User: Here are a target, a stress responsive alpha/beta barrel protein from Prolixibacter, and a starting nanobody.

Target: MINHTVLFKMKDFDSSSAKKEAIEKLTAALLNLKNEISELKHIEVNQHYTLDAPSFDICLVTHFENIDDLDVYRVHPEHLKVIDLVKELTTERAAVDFNF

Nanobody: QVQLVESGGGSVQAGGSLRLSCAASGQTSSIYIMGWFRQAPGKEREGVAALIPRIGGTYYADSVKGRFTVSLDNAKNTVYLQMNSLKPEDTALYYCAATTSYSAFFIFDSEFSYWGQGTQVTVSA

Computed backbone of the complex, before any changes:
Amino acid sequence: MINHTVLFKMKDFDSSSAKKEAIEKLTAALLNLKNEISELKHIEVNQHYTLDAPSFDICLVTHFENIDDLDVYRVHPEHLKVIDLVKELTTERAAVDFNF
Amino acid sequence: QVQLVESGGGSVQAGGSLRLSCAASGQTSSIYIMGWFRQAPGKEREGVAALIPRIGGTYYADSVKGRFTVSLDNAKNTVYLQMNSLKPEDTALYYCAATTSYSAFFIFDSEFSYWGQGTQVTVSA
């Protein structure tokens, strides 16, 4: 199987409340992908244990049976909608893919 | 690494067409995503179109859907951008870009490591 793990750094927000709301919005959009994309076998979305994270704020873990299924996910219309939200709310992304 | 050379830019009247080419050389078998970005004067660089060579998957920005087509000639390691129904707002410096990262999002220019020098497209009213 393929593990696709992604880290996001949120943009600066005017308040802790605004940042928390943005994290919750992105988290809900990411988790909803499991309902829309059959190739997505598992999803986890976790945030840094404080809102003032020194580096990345959110960790996304996804599982796919193979690389072809990961590619279907990447170009899936529902995933593309989430990419627009990621571009709006985040400033940095890092990712690693590995077999397990 | 990978070297990218764009060609096919030029001047055209609104409603016209142009075809851009991007020839890839070097370690081309390691390329995961190839794409086209553009930058108009005074604006940020934006993603236009991309493809994943291994599966032929494509992506288009909303502003170009139905007008632009990205395609690949595997034998020549060349990506094309067919631009139809051109508008003055399509005027920009167009860049070919590539990444070897399986983890890349194809709309984030920061995730692309290889860039061409750009080719100018000018669309007059």

How does the nanobody sit?

Model: All structures and outcomes here are computed, not measured. Numbering runs sequentially along each chain rather than following an antibody scheme.

The binder's Tyr32 in CDR1, and Arg54, Ile55 and Tyr59 in CDR2, meet helical target residues from Ile67 to Leu80. In CDR3, Tyr102 to Phe108 spread over the target's helices and the strand carrying Arg93 and Asp97, while Glu111 forms a salt bridge with that arginine.

User: What does p.Arg54Lys do to the binder?

Model: It ranks about the same, so the start remains the current lead. Lysine keeps the salt bridges to the target's Asp68 and Asp71 but no longer touches Ile67, suggesting that charge matters more here than that packing.

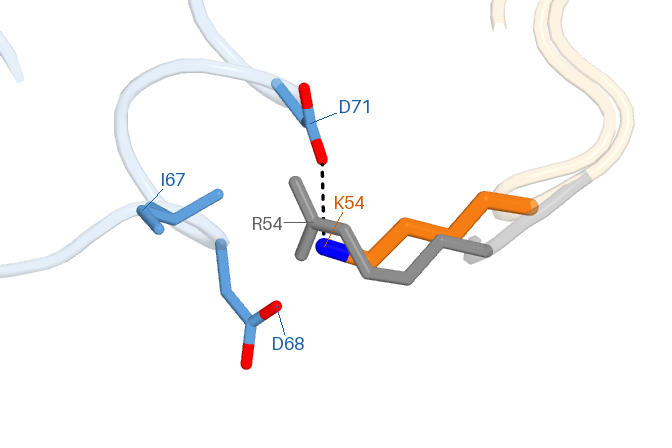
Swap p.Arg54Lys beside target Ile67, Asp68 and Asp71, with the old side chain gray, the new orange and the target blue. Here and below, any dashes link polar atoms that lie close in one sampled model; some don't hold up in repeat predictions, and the text doesn't count them.

User: And p.Phe108Gln?

Model: Predicted binding is weaker. Phenylalanine rests against the target's Val86 and Arg93, and glutamine may lack the broad nonpolar face for that. The variant has no reliable placement, so its contacts are unknown.

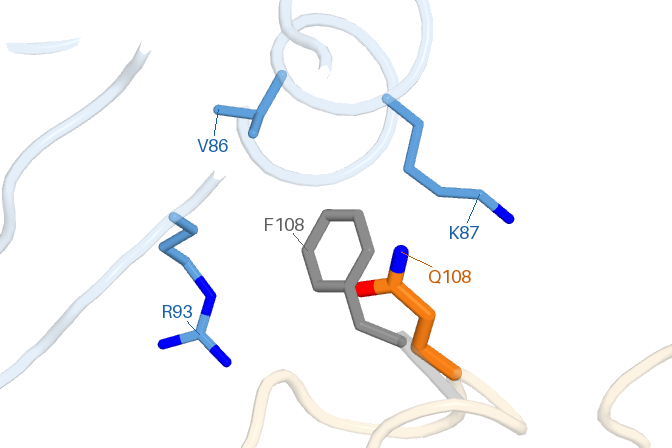
Swap p.Phe108Gln with target Val86, Lys87 and Arg93.

User: How about p.Ser103Trp?

Model: The ranking barely moves, and serine stays. Tryptophan trades the hydrogen bond to the target's Asp97 for packing, keeps the backbone bond to Arg93 and adds one to Arg74. There appears to be room for bulk.

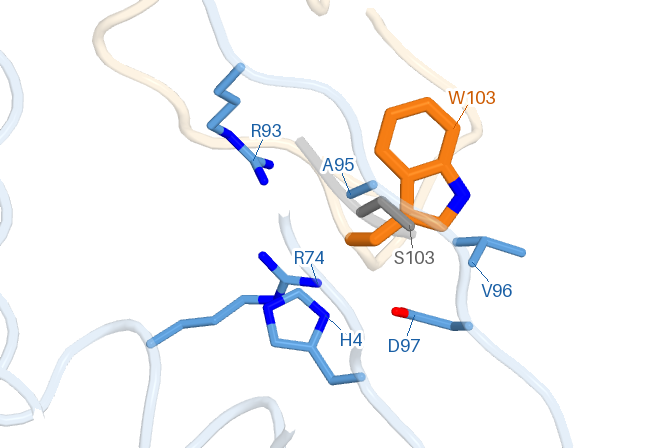
Swap p.Ser103Trp with target Arg74, Arg93, Ala95 and Asp97.

User: What about p.Tyr102Thr/p.Phe106Lys?

Model: This design ranks lower and cannot be placed with confidence. The old rings lie against the target's Ile67 and Leu80, respectively. Losing nonpolar cover could hurt, but either swap might be responsible.

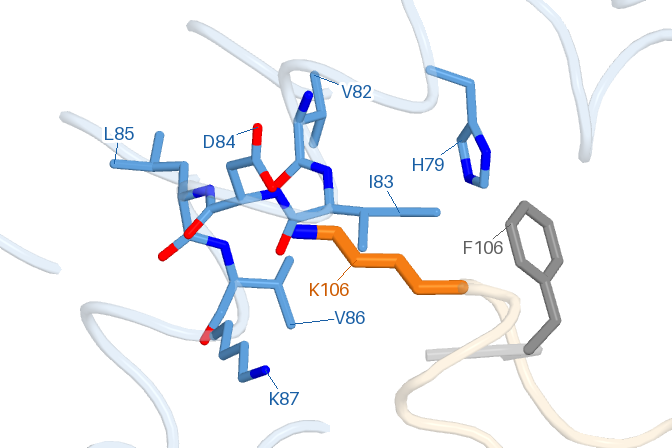
Swap p.Phe106Lys overlaid on the earlier pose, near target His79, Ile83 and Val86.

User: And p.Tyr32Asn/p.Ile107Tyr?

Model: Predicted binding is essentially unchanged, and neither swap is kept. Asn32 gives up tyrosine's hydrogen bonds and packing with the target's Asp71 and Arg74, while Tyr107 covers Ile83 and Lys87 as isoleucine does. Tyr32 may be dispensable, unless the swaps offset each other.

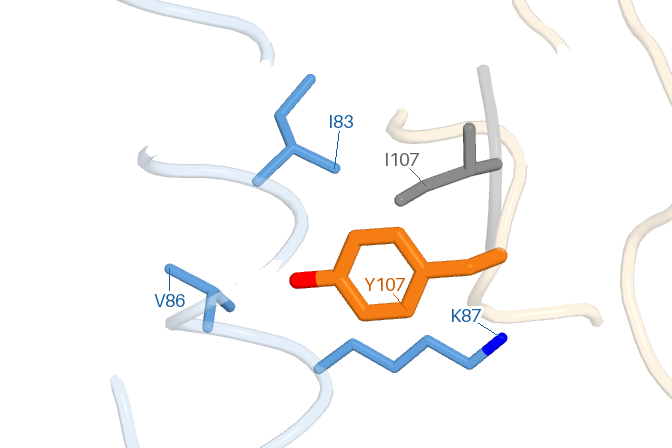
Swap p.Ile107Tyr with target Ile83, Val86 and Lys87.

User: What comes of p.Arg54Leu/p.Phe108Tyr?

Model: It ranks lower, with no dependable binding arrangement. Leucine cannot form salt bridges with the target's Asp68 and Asp71, and tyrosine brings a hydroxyl to the ring beside Val86 and Arg93. Their effects cannot be separated.

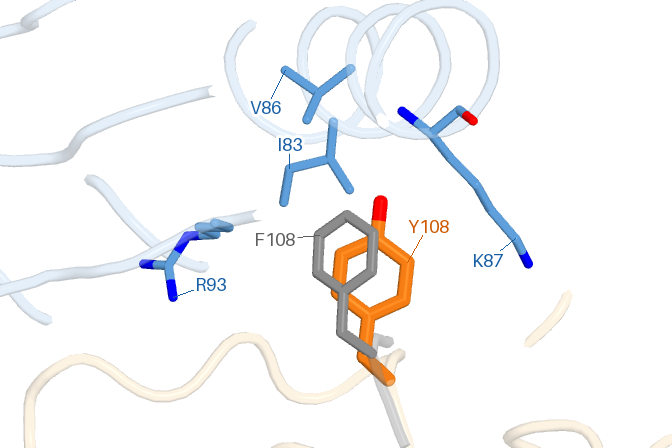
Swap p.Phe108Tyr with target Ile83, Val86, Lys87 and Arg93.

User: How does p.Phe105Glu fare?

Model: Predicted binding is much stronger, making this the current lead. Phenylalanine lies against the target's His79, Ile83 and Arg93. Glutamate still packs against the latter pair and adds a salt bridge to Arg74, so a negative charge seems to suit this arginine-flanked site. The binder's framework Glu46 also pairs with target Lys87.

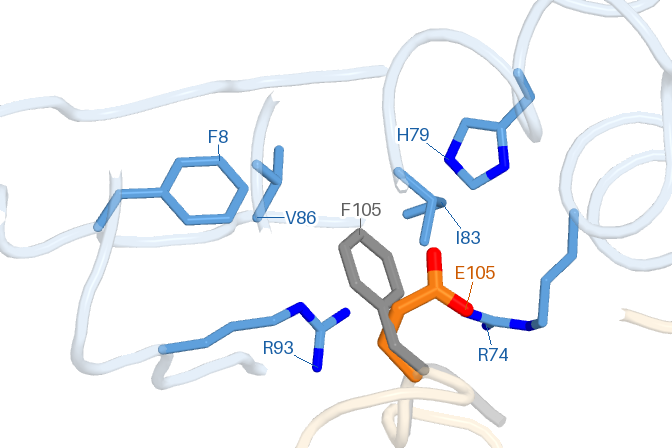
Swap p.Phe105Glu with target Arg74, His79, Ile83 and Arg93.

User: With Glu105 in place, what about p.Tyr59Val/p.Tyr102Met?

Model: That ranks below the current lead. Val59 meets the target's Val75 and Leu80, where tyrosine only grazes the surface. Met102 touches Arg74 but loses the backbone bond to it and the Ile67 contact. The nanobody also shifts, pulling its Tyr32 off target Arg74, so the cost may be spread around.

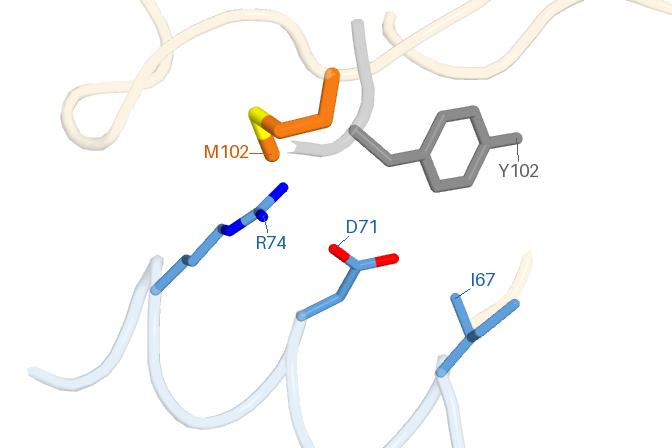
Swap p.Tyr102Met with target Ile67, Asp71 and Arg74.

User: And p.Tyr59Lys/p.Tyr102Phe?

Model: It ranks about level, leaving the current lead in place. Lys59 lies along the target's Leu80 and Ile83 and forms a salt bridge with Asp84. Phe102 keeps the backbone bond to Arg74 but leaves Ile67, and the binder's Glu46 loses its salt bridge. Gains and losses may cancel.

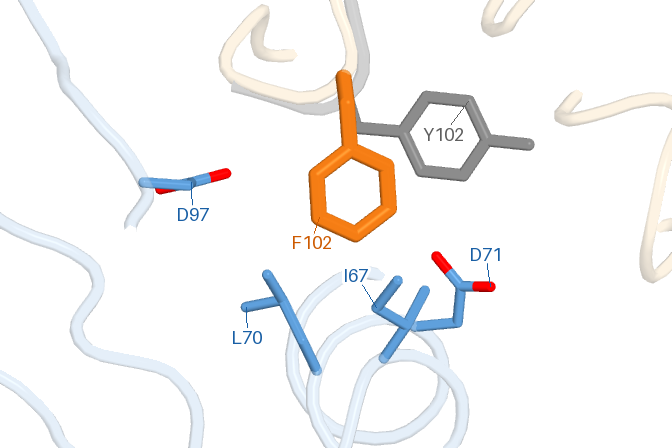
Swap p.Tyr102Phe with target Ile67, Leu70, Asp71 and Asp97.

User: What does p.Phe108Tyr do alone on the current lead?

Model: Predicted binding is much weaker. The ring stays against the target's Val86 and Arg93 and gains a hydrogen bond to Thr90, but loses Glu92. The binder's Glu46 also parts from target Lys87. These small changes don't readily explain so large a drop.

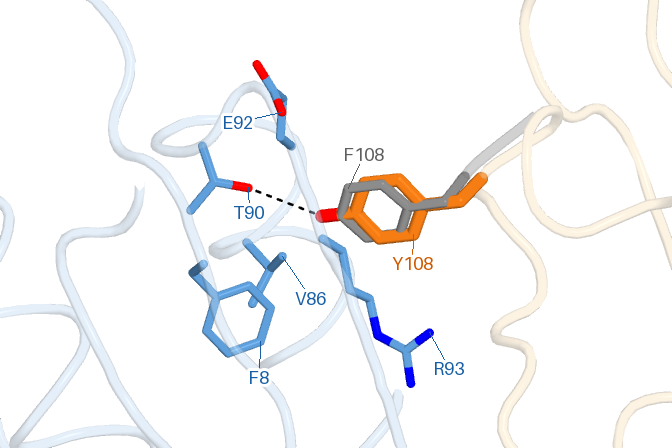
Swap p.Phe108Tyr with target Val86, Thr90, Glu92 and Arg93.

User: How about p.Gly57Thr/p.Phe106Leu?

Model: The design ranks far lower, and its position on the target is uncertain. Gly57 skims the target's Val75, while Phe106 rests on Arg74 and Leu80. Threonine might crowd or strain CDR2, or leucine might cover too little.

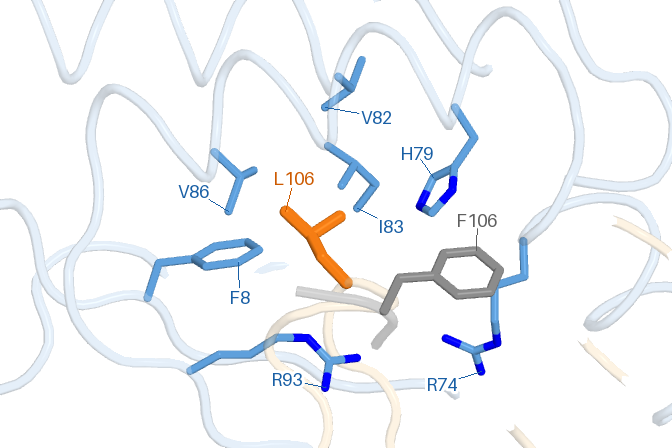
Swap p.Phe106Leu overlaid on the earlier pose, near target Arg74, His79 and Ile83.

User: And p.Tyr59Phe/p.Ile107Val?

Model: Predicted binding is far weaker. Phe59 now settles against the target's Arg74, Val75 and Leu80, while the binder's Phe106 loses its hold on Arg74 and Leu80. The shorter Val107 keeps Ile83 but not Val86 or Lys87. Displacement of Phe106 is a plausible cause, though neither swap is isolated.

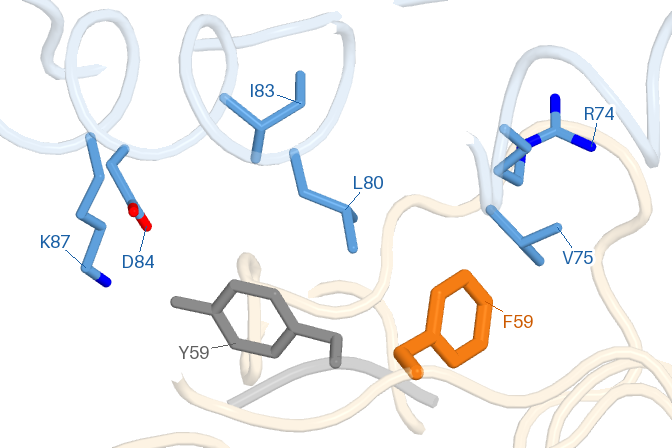
Swap p.Tyr59Phe with target Arg74, Val75, Leu80 and Ile83.

User: What happens with p.Ile52Phe/p.Ser103Arg?

Model: It ranks much lower, and no trustworthy complex emerges. Ile52 only brushes the target's Arg74 and Val75, so a ring might crowd them. Arg103 would bring positive charge near target Arg93, though also near Asp97. Bulk at 103 alone seems an unlikely cause, since tryptophan fits.

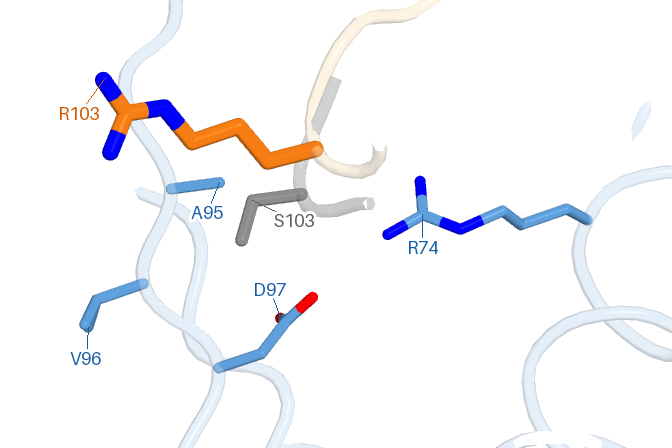
Swap p.Ser103Arg with target Arg74, Ala95, Val96 and Asp97.

User: And p.Ser103Asp?

Model: Predicted binding becomes much weaker. Aspartate retains the backbone bond to the target's Arg93 and the Ala95 contact, but not the hydrogen bond to Asp97. Tryptophan loses that bond harmlessly, so repulsion between the aspartates is the likelier explanation.

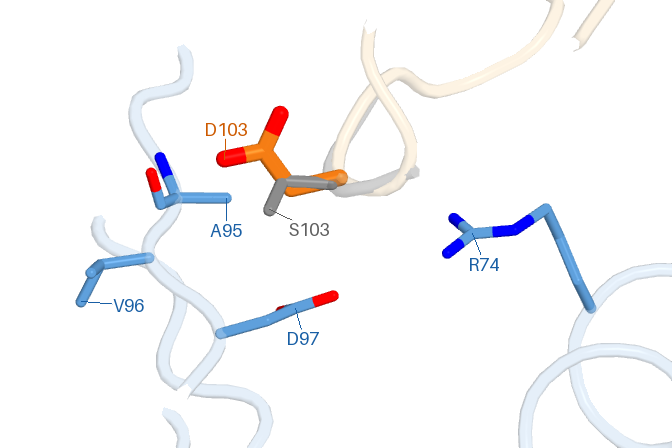
Swap p.Ser103Asp with target Arg74, Ala95, Val96 and Asp97.

User: What about p.Tyr102Arg/p.Ile107Asn?

Model: This ranks higher and becomes the current lead. Arg102 preserves the contact with the target's Ile67 and the backbone bond to Arg74, adding a salt bridge to Asp71. Asn107 touches Lys87 but leaves Ile83 and Val86, and the binder's Tyr59 gains a hydrogen bond to target Asp84. Arginine plausibly suits its acidic surroundings, but the credit belongs to the pair.

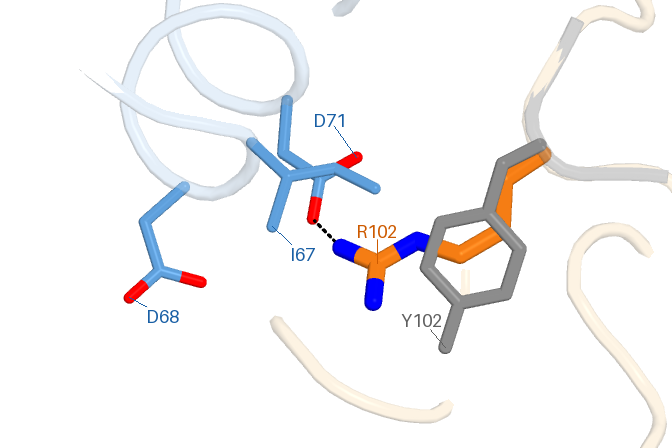
Swap p.Tyr102Arg with target Ile67, Asp68 and Asp71.

User: From there, how does p.Phe108Tyr/p.Glu111Asp do?

Model: Predicted binding is stronger, and the current lead takes both swaps. Tyr108 leaves the target's Val86, lies along Lys87 and Thr91 to Arg93, and hydrogen bonds to Thr90 and the Glu92 backbone. Asp111 keeps the salt bridge to Arg93 without packing against it. Tyrosine alone ranks far lower earlier, so the shorter Asp111 or the inherited swaps may let it settle differently.

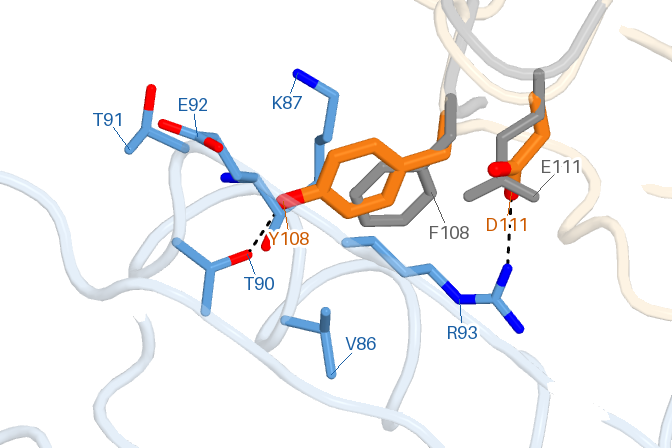
Swaps p.Phe108Tyr/p.Glu111Asp with target Lys87, Thr90, Thr91, Glu92 and Arg93.

User: And p.Glu105His?

Model: That ranks far lower. Histidine packs against the target's Ile83, Val86 and Arg93 and hydrogen bonds to Arg93, but forfeits glutamate's salt bridge to Arg74 and hydrogen bond to His79. New polar contacts from the binder's Asn107 and Asp109 don't compensate, which again points to negative charge at 105.

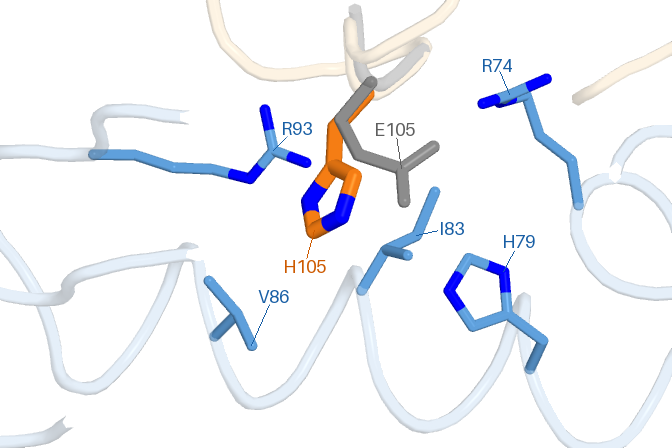
Swap p.Glu105His with target Arg74, His79, Ile83, Val86 and Arg93.

User: Which design is best overall?

Model: The one carrying p.Tyr102Arg/p.Phe105Glu/p.Ile107Asn/p.Phe108Tyr/p.Glu111Asp. It ranks far above the start, with a confidently modelled interface.

Sequence: QVQLVESGGGSVQAGGSLRLSCAASGQTSSIYIMGWFRQAPGKEREGVAALIPRIGGTYYADSVKGRFTVSLDNAKNTVYLQMNSLKPEDTALYYCAATTSRSAEFNYDSDFSYWGQGTQVTVSA

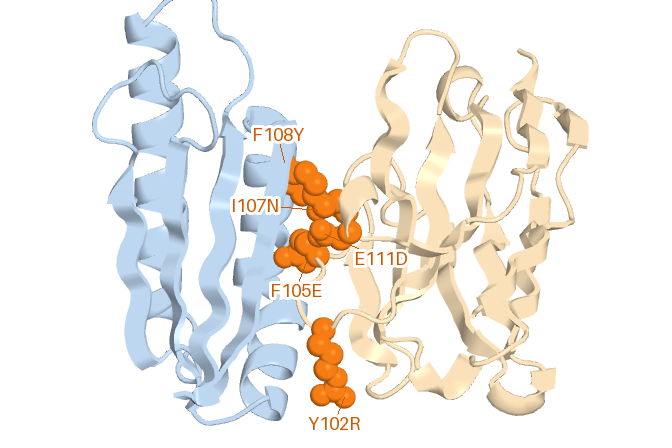
The whole final complex, with the target pale blue, the binder pale orange and changed side chains as orange spheres.

User: So what does this target want from a binder?

Model: The predictions favor an interface carried by CDR3, most clearly with glutamate at binder position 105, between the target's Arg74 and Arg93. They also favor keeping Phe106 over target Leu80, an acid at 111 facing Arg93, and a positive side chain at 54 facing Asp68 and Asp71, although the evidence for these is less direct.

Position 103 accepts neutral serine or tryptophan, with its backbone bonded to the target strand. Arg102 and Asn107 help together, though the salt bridge from Arg102 to target Asp71 is absent from the final model. Position 108 favors an aromatic ring, with tyrosine ranking higher only alongside Arg102, Asn107 and Asp111.

The predictions argue against aspartate at 103, phenylalanine or histidine in place of Glu105, and glutamine at 108. Swaps that remove or displace Phe106 also warrant caution, though they only appear in pairs.